The target is a GTA-gp10 family protein from Rhizobium leguminosarum.

Target sequence: MGNVHRGEVSLVAGDNIHVIRFTMNSICQLEDCLGKPVTEIAALLQNPSSFRMGMARAILWAGLLDKNPEVTLETAGDIATDVGIPACMNAIGKAFSLAFPSESEQKEVEKRPQKAATD

Starting minibinder: SEALEKAKARAREKLKGDEKAIEKAIRKLEEFREEYERQGYNEKEIEQLLNFPFDFIYFLYRLNN

Folding the sequences together gives this model.
Amino acid sequence: MGNVHRGEVSLVAGDNIHVIRFTMNSICQLEDCLGKPVTEIAALLQNPSSFRMGMARAILWAGLLDKNPEVTLETAGDIATDVGIPACMNAIGKAFSLAFPSESEQKEVEKRPQKAATD
Amino acid sequence: SEALEKAKARAREKLKGDEKAIEKAIRKLEEFREEYERQGYNEKEIEQLLNFPFDFIYFLYRLNN
Repeated sequence: MGNVHRGEVSLVAGDNIHVIRFTMNSICQLEDCLGKPVTEIAALLQNPSSFRMGMARAILWAGLLDKNPEVTLETAGDIATDVGIPACMNAIGKAFSLAFPSESEQKEVEKRPQKAATD
Repeated sequence: SEALEKAKARAREKLKGDEKAIEKAIRKLEEFREEYERQGYNEKEIEQLLNFPFDFIYFLYRLNN
């Protein structure tokens, strides 16, 4: 089970539960894997014509490393195939959103004057 | 499109107060929806898929504040 307070997201595939989480280490590993700086990767992720299975696999792989340091790109690809791309991308998006949580998403004690507006 | 309208409503909620950011997000969601349709995904699949571009756009938005 993923713990959202730790930025973890669960990806369920039948009887299997896979946990992903993005950290600075995850991002560095993703950069090395794709041979691209994170700013270029971010631009590609915002372009629907750049939506490619190899990139989705690499991102899932990077997210899996936190709980599964020995996971391979091949295993990440097998997980993506088993779960399906829609569920995979949904989980990846959630994991990104939880990496730097907003004040409203954390439900923490509100002590920030600049954050008076409601969402 | 039911999936697209859900995604737009979420964008308007999360980016409330920043009309330029809302317009950019909605335009991107429309572009992603069109590509997902071109690839043959059905409405249920597109609903899941559209969560990604918005979550990622919102993530970047918050990083830039």

Every structure here is predicted, and every verdict on binding is computed from those models, not measured.

The first mutant combines Glu31Asp and Leu60Gly. In the binder's second helix, Glu31 only grazes the target's Pro48, while Leu60 in the third helix rests against the target's Ala42 and Gln46. The pair comes out ahead in the prediction and becomes the incumbent. Asp31 settles against Pro48, and Gly60 keeps just a trace of contact with Gln46. The binder's Lys28 now hydrogen bonds to the Gln46 side chain instead of its backbone, and its Asp55 bonds to the target's Ser97. Shorter residues may let the helices seat better, though neither mutation can be credited separately.

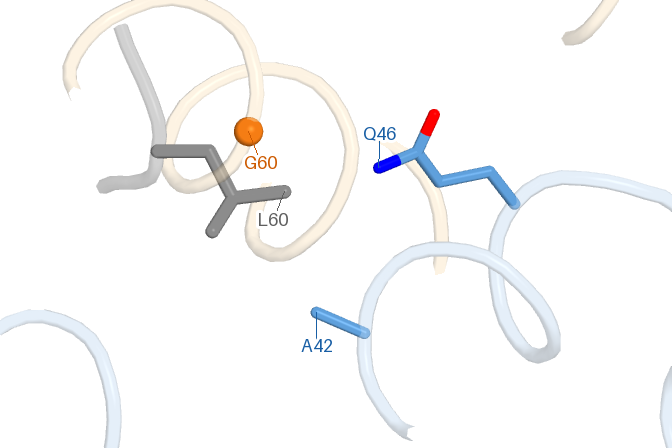
Leu60Gly beside the target's Ala42 and Gln46, with the old side chain gray, the new one orange and target residues blue. Throughout, dashed lines are the polar contacts of just the one model drawn; the discussion ignores those that don't recur across predictions.

Gln48Ile and Phe52Leu both alter the third helix, where Gln48 lies against the target's Pro86 and Phe52 sits among its Leu45, Phe51, Met89 and Ile92. This combination is computed to be strongly unfavorable. Ile48 adds contact with the target's Asn90, but Leu52 no longer reaches Leu45, and the binder's Asp55 loses a hydrogen bond to the backbone of target Lys94. Leucine plausibly underfills a hydrophobic patch that suits a broad ring, although Ile48 may share the blame.

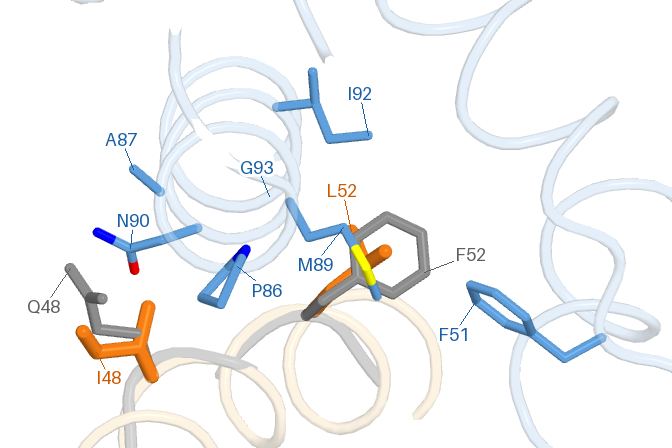
Phe52Leu and Gln48Ile, with target residues including Phe51, Pro86, Met89 and Ile92.

Leu49Ile is paired with Phe52Ile. Leu49 touches the target's Pro86 and Met89, bordering the patch that Phe52 occupies. The mutant falls far behind in the prediction, and no reliable bound arrangement emerges, so there are no new contacts to inspect. Isoleucine branches right next to the backbone, and placing it at both positions probably costs reach and helix stability even though the surface stays hydrophobic.

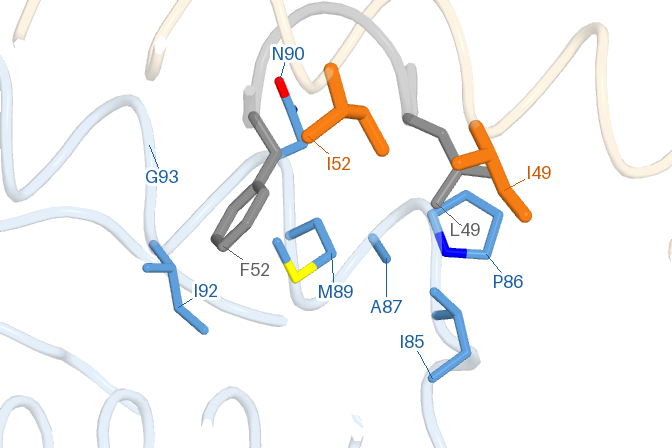
Phe52Ile and Leu49Ile near the target's Pro86, Met89 and Ile92.

Phe56Ile changes a third-helix residue whose ring contacts the target's Ala42, Leu45 and Phe96 and whose backbone hydrogen bonds to Gln46. The computed effect is very unfavorable. Ile56 still touches all of these, but the hydrogen bond goes. So do the binder's links from Asp31 to Pro48, Phe52 to Phe51 and Asp55 to Ser97. Such scattered losses from one mutation suggest that the ring helps set how the whole binder sits.

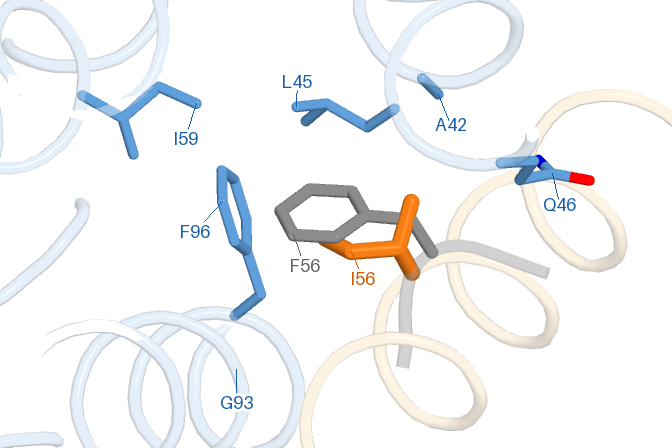
Phe56Ile among the target's Ala42, Leu45, Gln46 and Phe96.

Tyr41Leu is in the loop between the binder's second and third helices, where the tyrosine leans on the target's Pro86. It comes out far behind in the prediction, with the binder no longer convincingly docked. Aromatic faces stack well against proline rings, and leucine presumably cannot supply that flat surface. The tyrosine may also help shape its own loop.

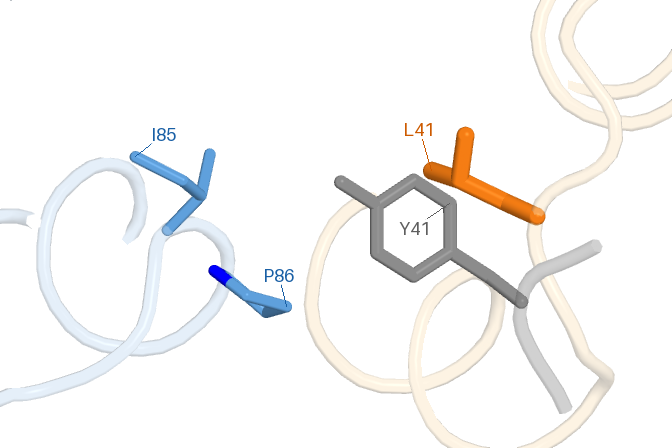
Tyr41Leu next to the target's Ile85 and Pro86.

Gln48Val, on its own, replaces the glutamine lying against the target's Pro86. It is computed to be much less favorable than the incumbent. Yet Val48 keeps that contact and adds the target's Asn90, with nothing lost elsewhere, so the contacts do not explain the drop.

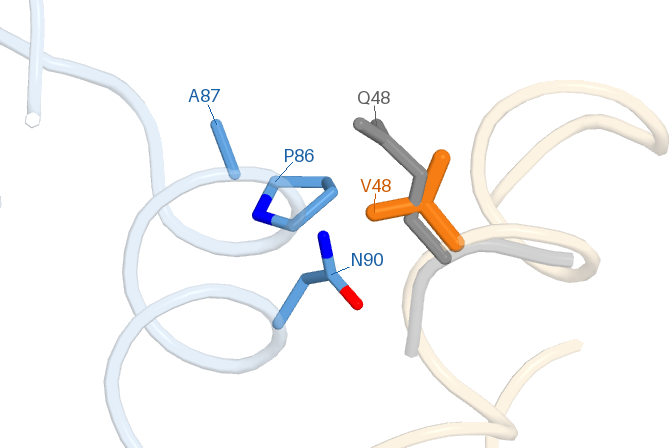
Gln48Val with the target's Pro86, Ala87 and Asn90.

Gln48Glu comes together with Phe56Ile, changing the binder's contact with Pro86 and its ring beside the target's Ala42, Leu45 and Phe96. The prediction puts this mutant far behind and cannot place it on the target with any certainty. Phe56Ile was already costly alone but still docked, so a negative charge beside the nonpolar proline may add to the damage.

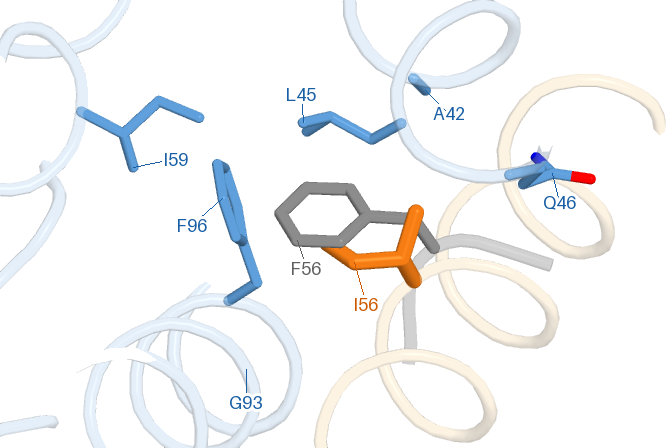
Phe56Ile with the target's Ala42, Leu45, Ile59 and Phe96.

Lys14His, Asn51Gln and Arg62Tyr all change polar contacts. Lys14, in the first helix, forms a salt bridge with the target's Glu105. In the third helix, Asn51 hydrogen bonds to the target's Asn90, and Arg62 bonds to the backbone of its Phe100 and Pro101 while touching Ser102. Together they are computed to be highly unfavorable. Gln51 keeps its bond, but His14 trades the salt bridge for a hydrogen bond, and Tyr62 merely rests on Phe100. The binder also loses contacts from Asp31 to Pro48, Tyr41 to Pro86 and Phe52 to Leu45. Removing positive charge near exposed backbone carbonyls and a glutamate is a likely cause, though no mutation is isolated.

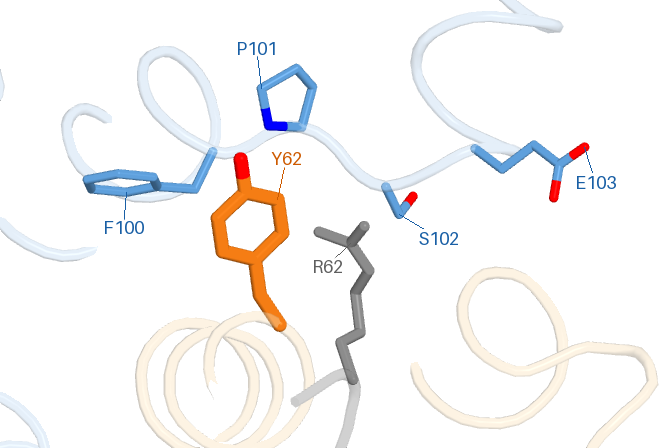
Arg62Tyr alongside the target's Phe100, Pro101, Ser102 and Glu103.

Phe59Val and Leu63Glu sit toward the end of the third helix. Phe59 contacts the target's Ala42, Phe96 and Phe100, and Leu63 touches its Thr39. This mutant ends up far behind in the prediction, without a dependable model of the complex. Valine is probably too short to reach the target's aromatic rings, and glutamate brings charge to the edge of that nonpolar surface. Either could be responsible.

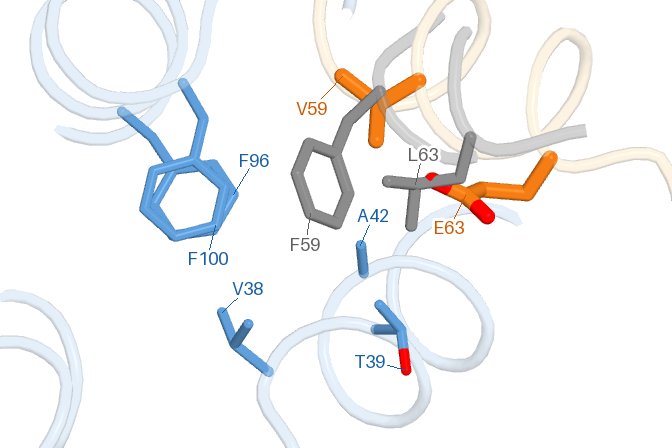
Phe59Val and Leu63Glu facing the target's Val38, Thr39, Ala42, Phe96 and Phe100.

Phe32Lys is combined with Phe56Ala. From the second helix, Phe32 covers the target's Gln46, Asn47 and Pro48, while Phe56 meets its Ala42, Leu45 and Phe96. The change is computed to be severely unfavorable, and no credible docking survives. Alanine would leave a cavity where even isoleucine fell short, so this result says little about Lys32 by itself.

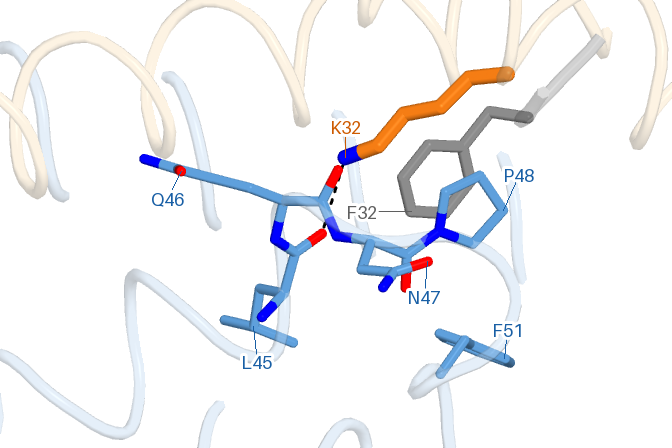
Phe32Lys by the target's Gln46, Asn47, Pro48 and Phe51.

Glu45Val and Phe56Val both put valine in the third helix, replacing a glutamate that touches the target's Pro86 and the ring that meets Ala42, Leu45 and Phe96. Their predicted standing is far behind the incumbent's. Val45 hardly reaches Pro86, and Val56 retains only the target's Leu45. The binder's Gln48 gains a backbone hydrogen bond to Asn90, but its Asp31, Phe32 and Tyr41 all lose contacts. The result fits a need for a large ring at position 56, with the cost of Val45 unresolved.

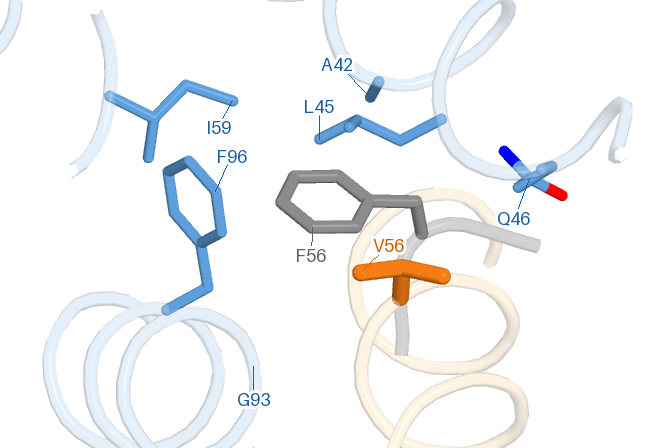
Phe56Val among the target's Ala42, Leu45, Gln46 and Phe96.

Arg62Lys swaps the residue that bonds to the backbone of the target's Phe100 and Pro101 and touches Ser102. It is computed to be favorable, and the mutant takes over as the incumbent. Lys62 keeps the Phe100 bond and the Ser102 contact but gives up Pro101, so extra contacts cannot account for the gain. Perhaps the slimmer side chain fits this loop more easily while preserving the positive charge that tyrosine lacked.

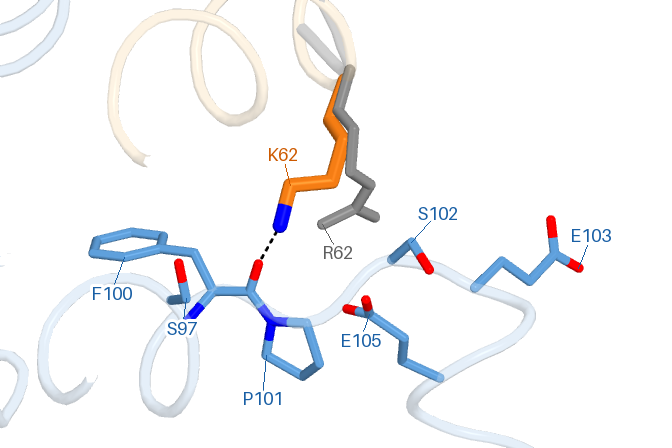
Arg62Lys near the target's Phe100, Pro101, Ser102 and Glu105.

Gly60Lys puts a long side chain where the binder's glycine just brushes the target's Gln46. This comes out a long way behind in the prediction. Lys60 contacts the target's Ala42, as the original leucine did. A bulky residue here may hold the helices apart, and lysine's charge finds no partner on an alanine.

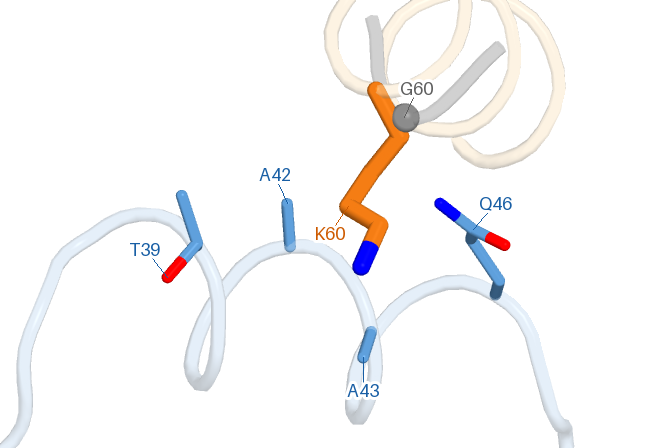
Gly60Lys opposite the target's Thr39, Ala42, Ala43 and Gln46.

Gln48Val is tried again, now on the incumbent carrying Lys62, in which Gln48 touches the target's Pro86 and Ala87. The prediction has the two about level, and the incumbent stays. Val48 contacts Pro86 and Asn90, just as it did before. Its earlier penalty therefore seems to depend on the background or on variability in the prediction, and makes a poor basis for a rule.

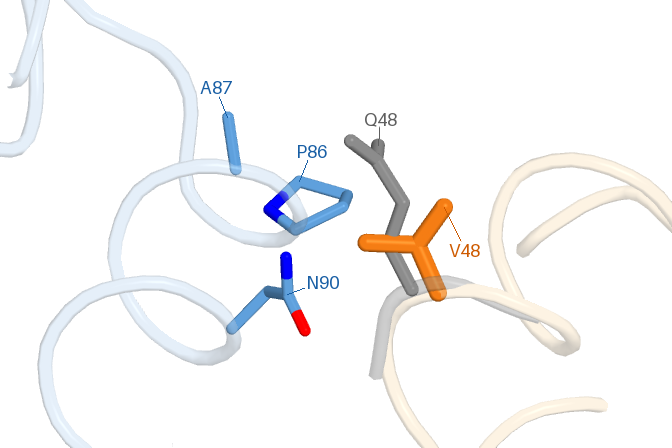
Gln48Val beside the target's Pro86, Ala87 and Asn90.

Glu23Arg, Leu49Met and Pro53Ile arrive together. Glu23, in the second helix, has no consistent contact with the target. In the third helix, Leu49 touches the target's Pro86 and Met89, and Pro53 skims its Leu45. The trio comes out ahead in the prediction and becomes the incumbent. Arg23 remains off the interface, Met49 keeps leucine's partners, and Ile53 reaches the target's Phe51. The binder's Lys28 and Gln48 gain contact with Gln46 and Asn90 respectively, while its Glu35 leaves Pro48. Replacing a mid-helix proline could both steady the helix and extend the hydrophobic face, but the credit belongs to the set.

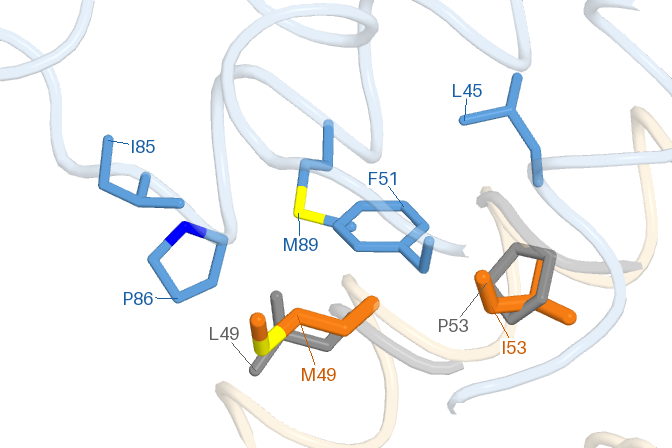
Leu49Met and Pro53Ile with the target's Leu45, Phe51, Pro86 and Met89.

Tyr41Trp and Gln48Leu change neighbors of the target's Pro86, with Gln48 now also touching its Ala87 and Asn90. The computed effect is roughly neutral, so neither is kept. Trp41 stays on Pro86, Leu48 holds Pro86 and Asn90 but not Ala87, and the binder's Glu35 regains Pro48. Given how leucine fared at position 41, an aromatic face may be what matters there, unless these two mutations simply offset each other.

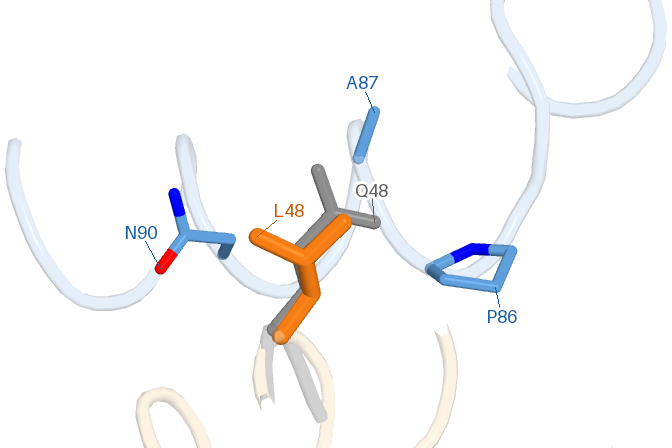
Gln48Leu against the target's Pro86, Ala87 and Asn90.

Ile57His and Phe59Tyr alter the third helix where Ile57 touches the target's Gln46 and Phe59 meets its Val38, Ala42, Phe96 and Phe100. The pair is computed to be heavily unfavorable. His57 hydrogen bonds to Gln46, Tyr59 exchanges Val38 for Thr39, and the binder's Asp31 loses Pro48. The added hydroxyl may sit poorly in a nonpolar pocket, or histidine's bond may not repay the lost hydrophobic contact.

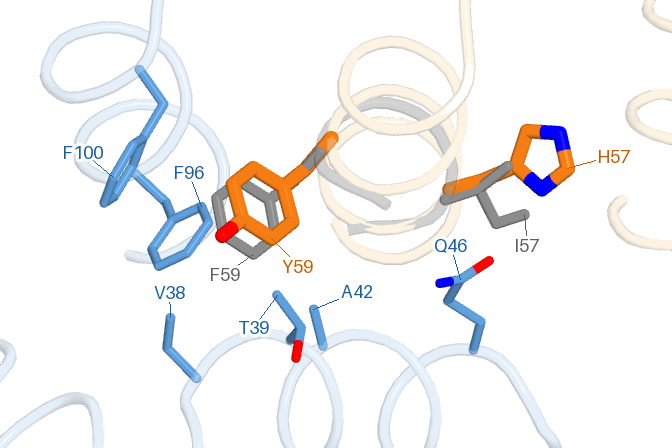
Phe59Tyr and Ile57His with the target's Val38, Thr39, Gln46, Phe96 and Phe100.

The best design overall is the incumbent carrying Glu23Arg, Glu31Asp, Leu49Met, Pro53Ile, Leu60Gly and Arg62Lys. It comes out far ahead of the start in the prediction, with a confidently modelled interface.

Final minibinder: SEALEKAKARAREKLKGDEKAIRKAIRKLEDFREEYERQGYNEKEIEQMLNFIFDFIYFGYKLNN

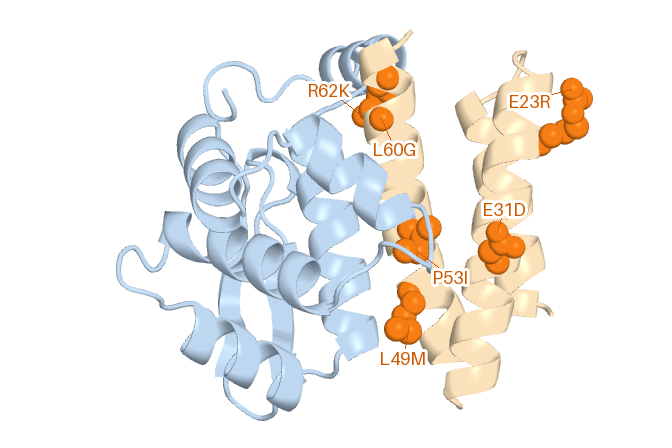
The whole final complex, with the target pale blue, the binder pale orange and side chains that differ from the start as orange spheres.

For this target, the predictions favor a row of phenylalanines on the binder's third helix. Phe52 meets the target's Leu45, Phe51, Met89 and Ile92; Phe56 meets its Ala42, Leu45, Ile59, Ile92 and Phe96; and Phe59 meets its Val38, Ala42, Phe96 and Phe100. The evidence is firmest for Phe56, the only one replaced alone. Around that core, the preferred binder has an aromatic residue at 41 against Pro86, Phe32 over the Pro48 loop, hydrophobic Met49 and Ile53, and very little bulk at 60.

At the rim, the favored design keeps Lys14 paired with the target's Glu105 and uses lysine at 62 to bond to the Phe100 backbone. Its Lys28, Asn51 and Asp55 hydrogen bond to the target's Gln46, Asn90 and Ser97. Position 48 appears more tolerant, but no replacement there brings a gain. The predictions argue against shrinking the core rings to aliphatic side chains or filling position 60 with lysine and, less certainly, against adding polar groups to the core or removing the rim's positive charges.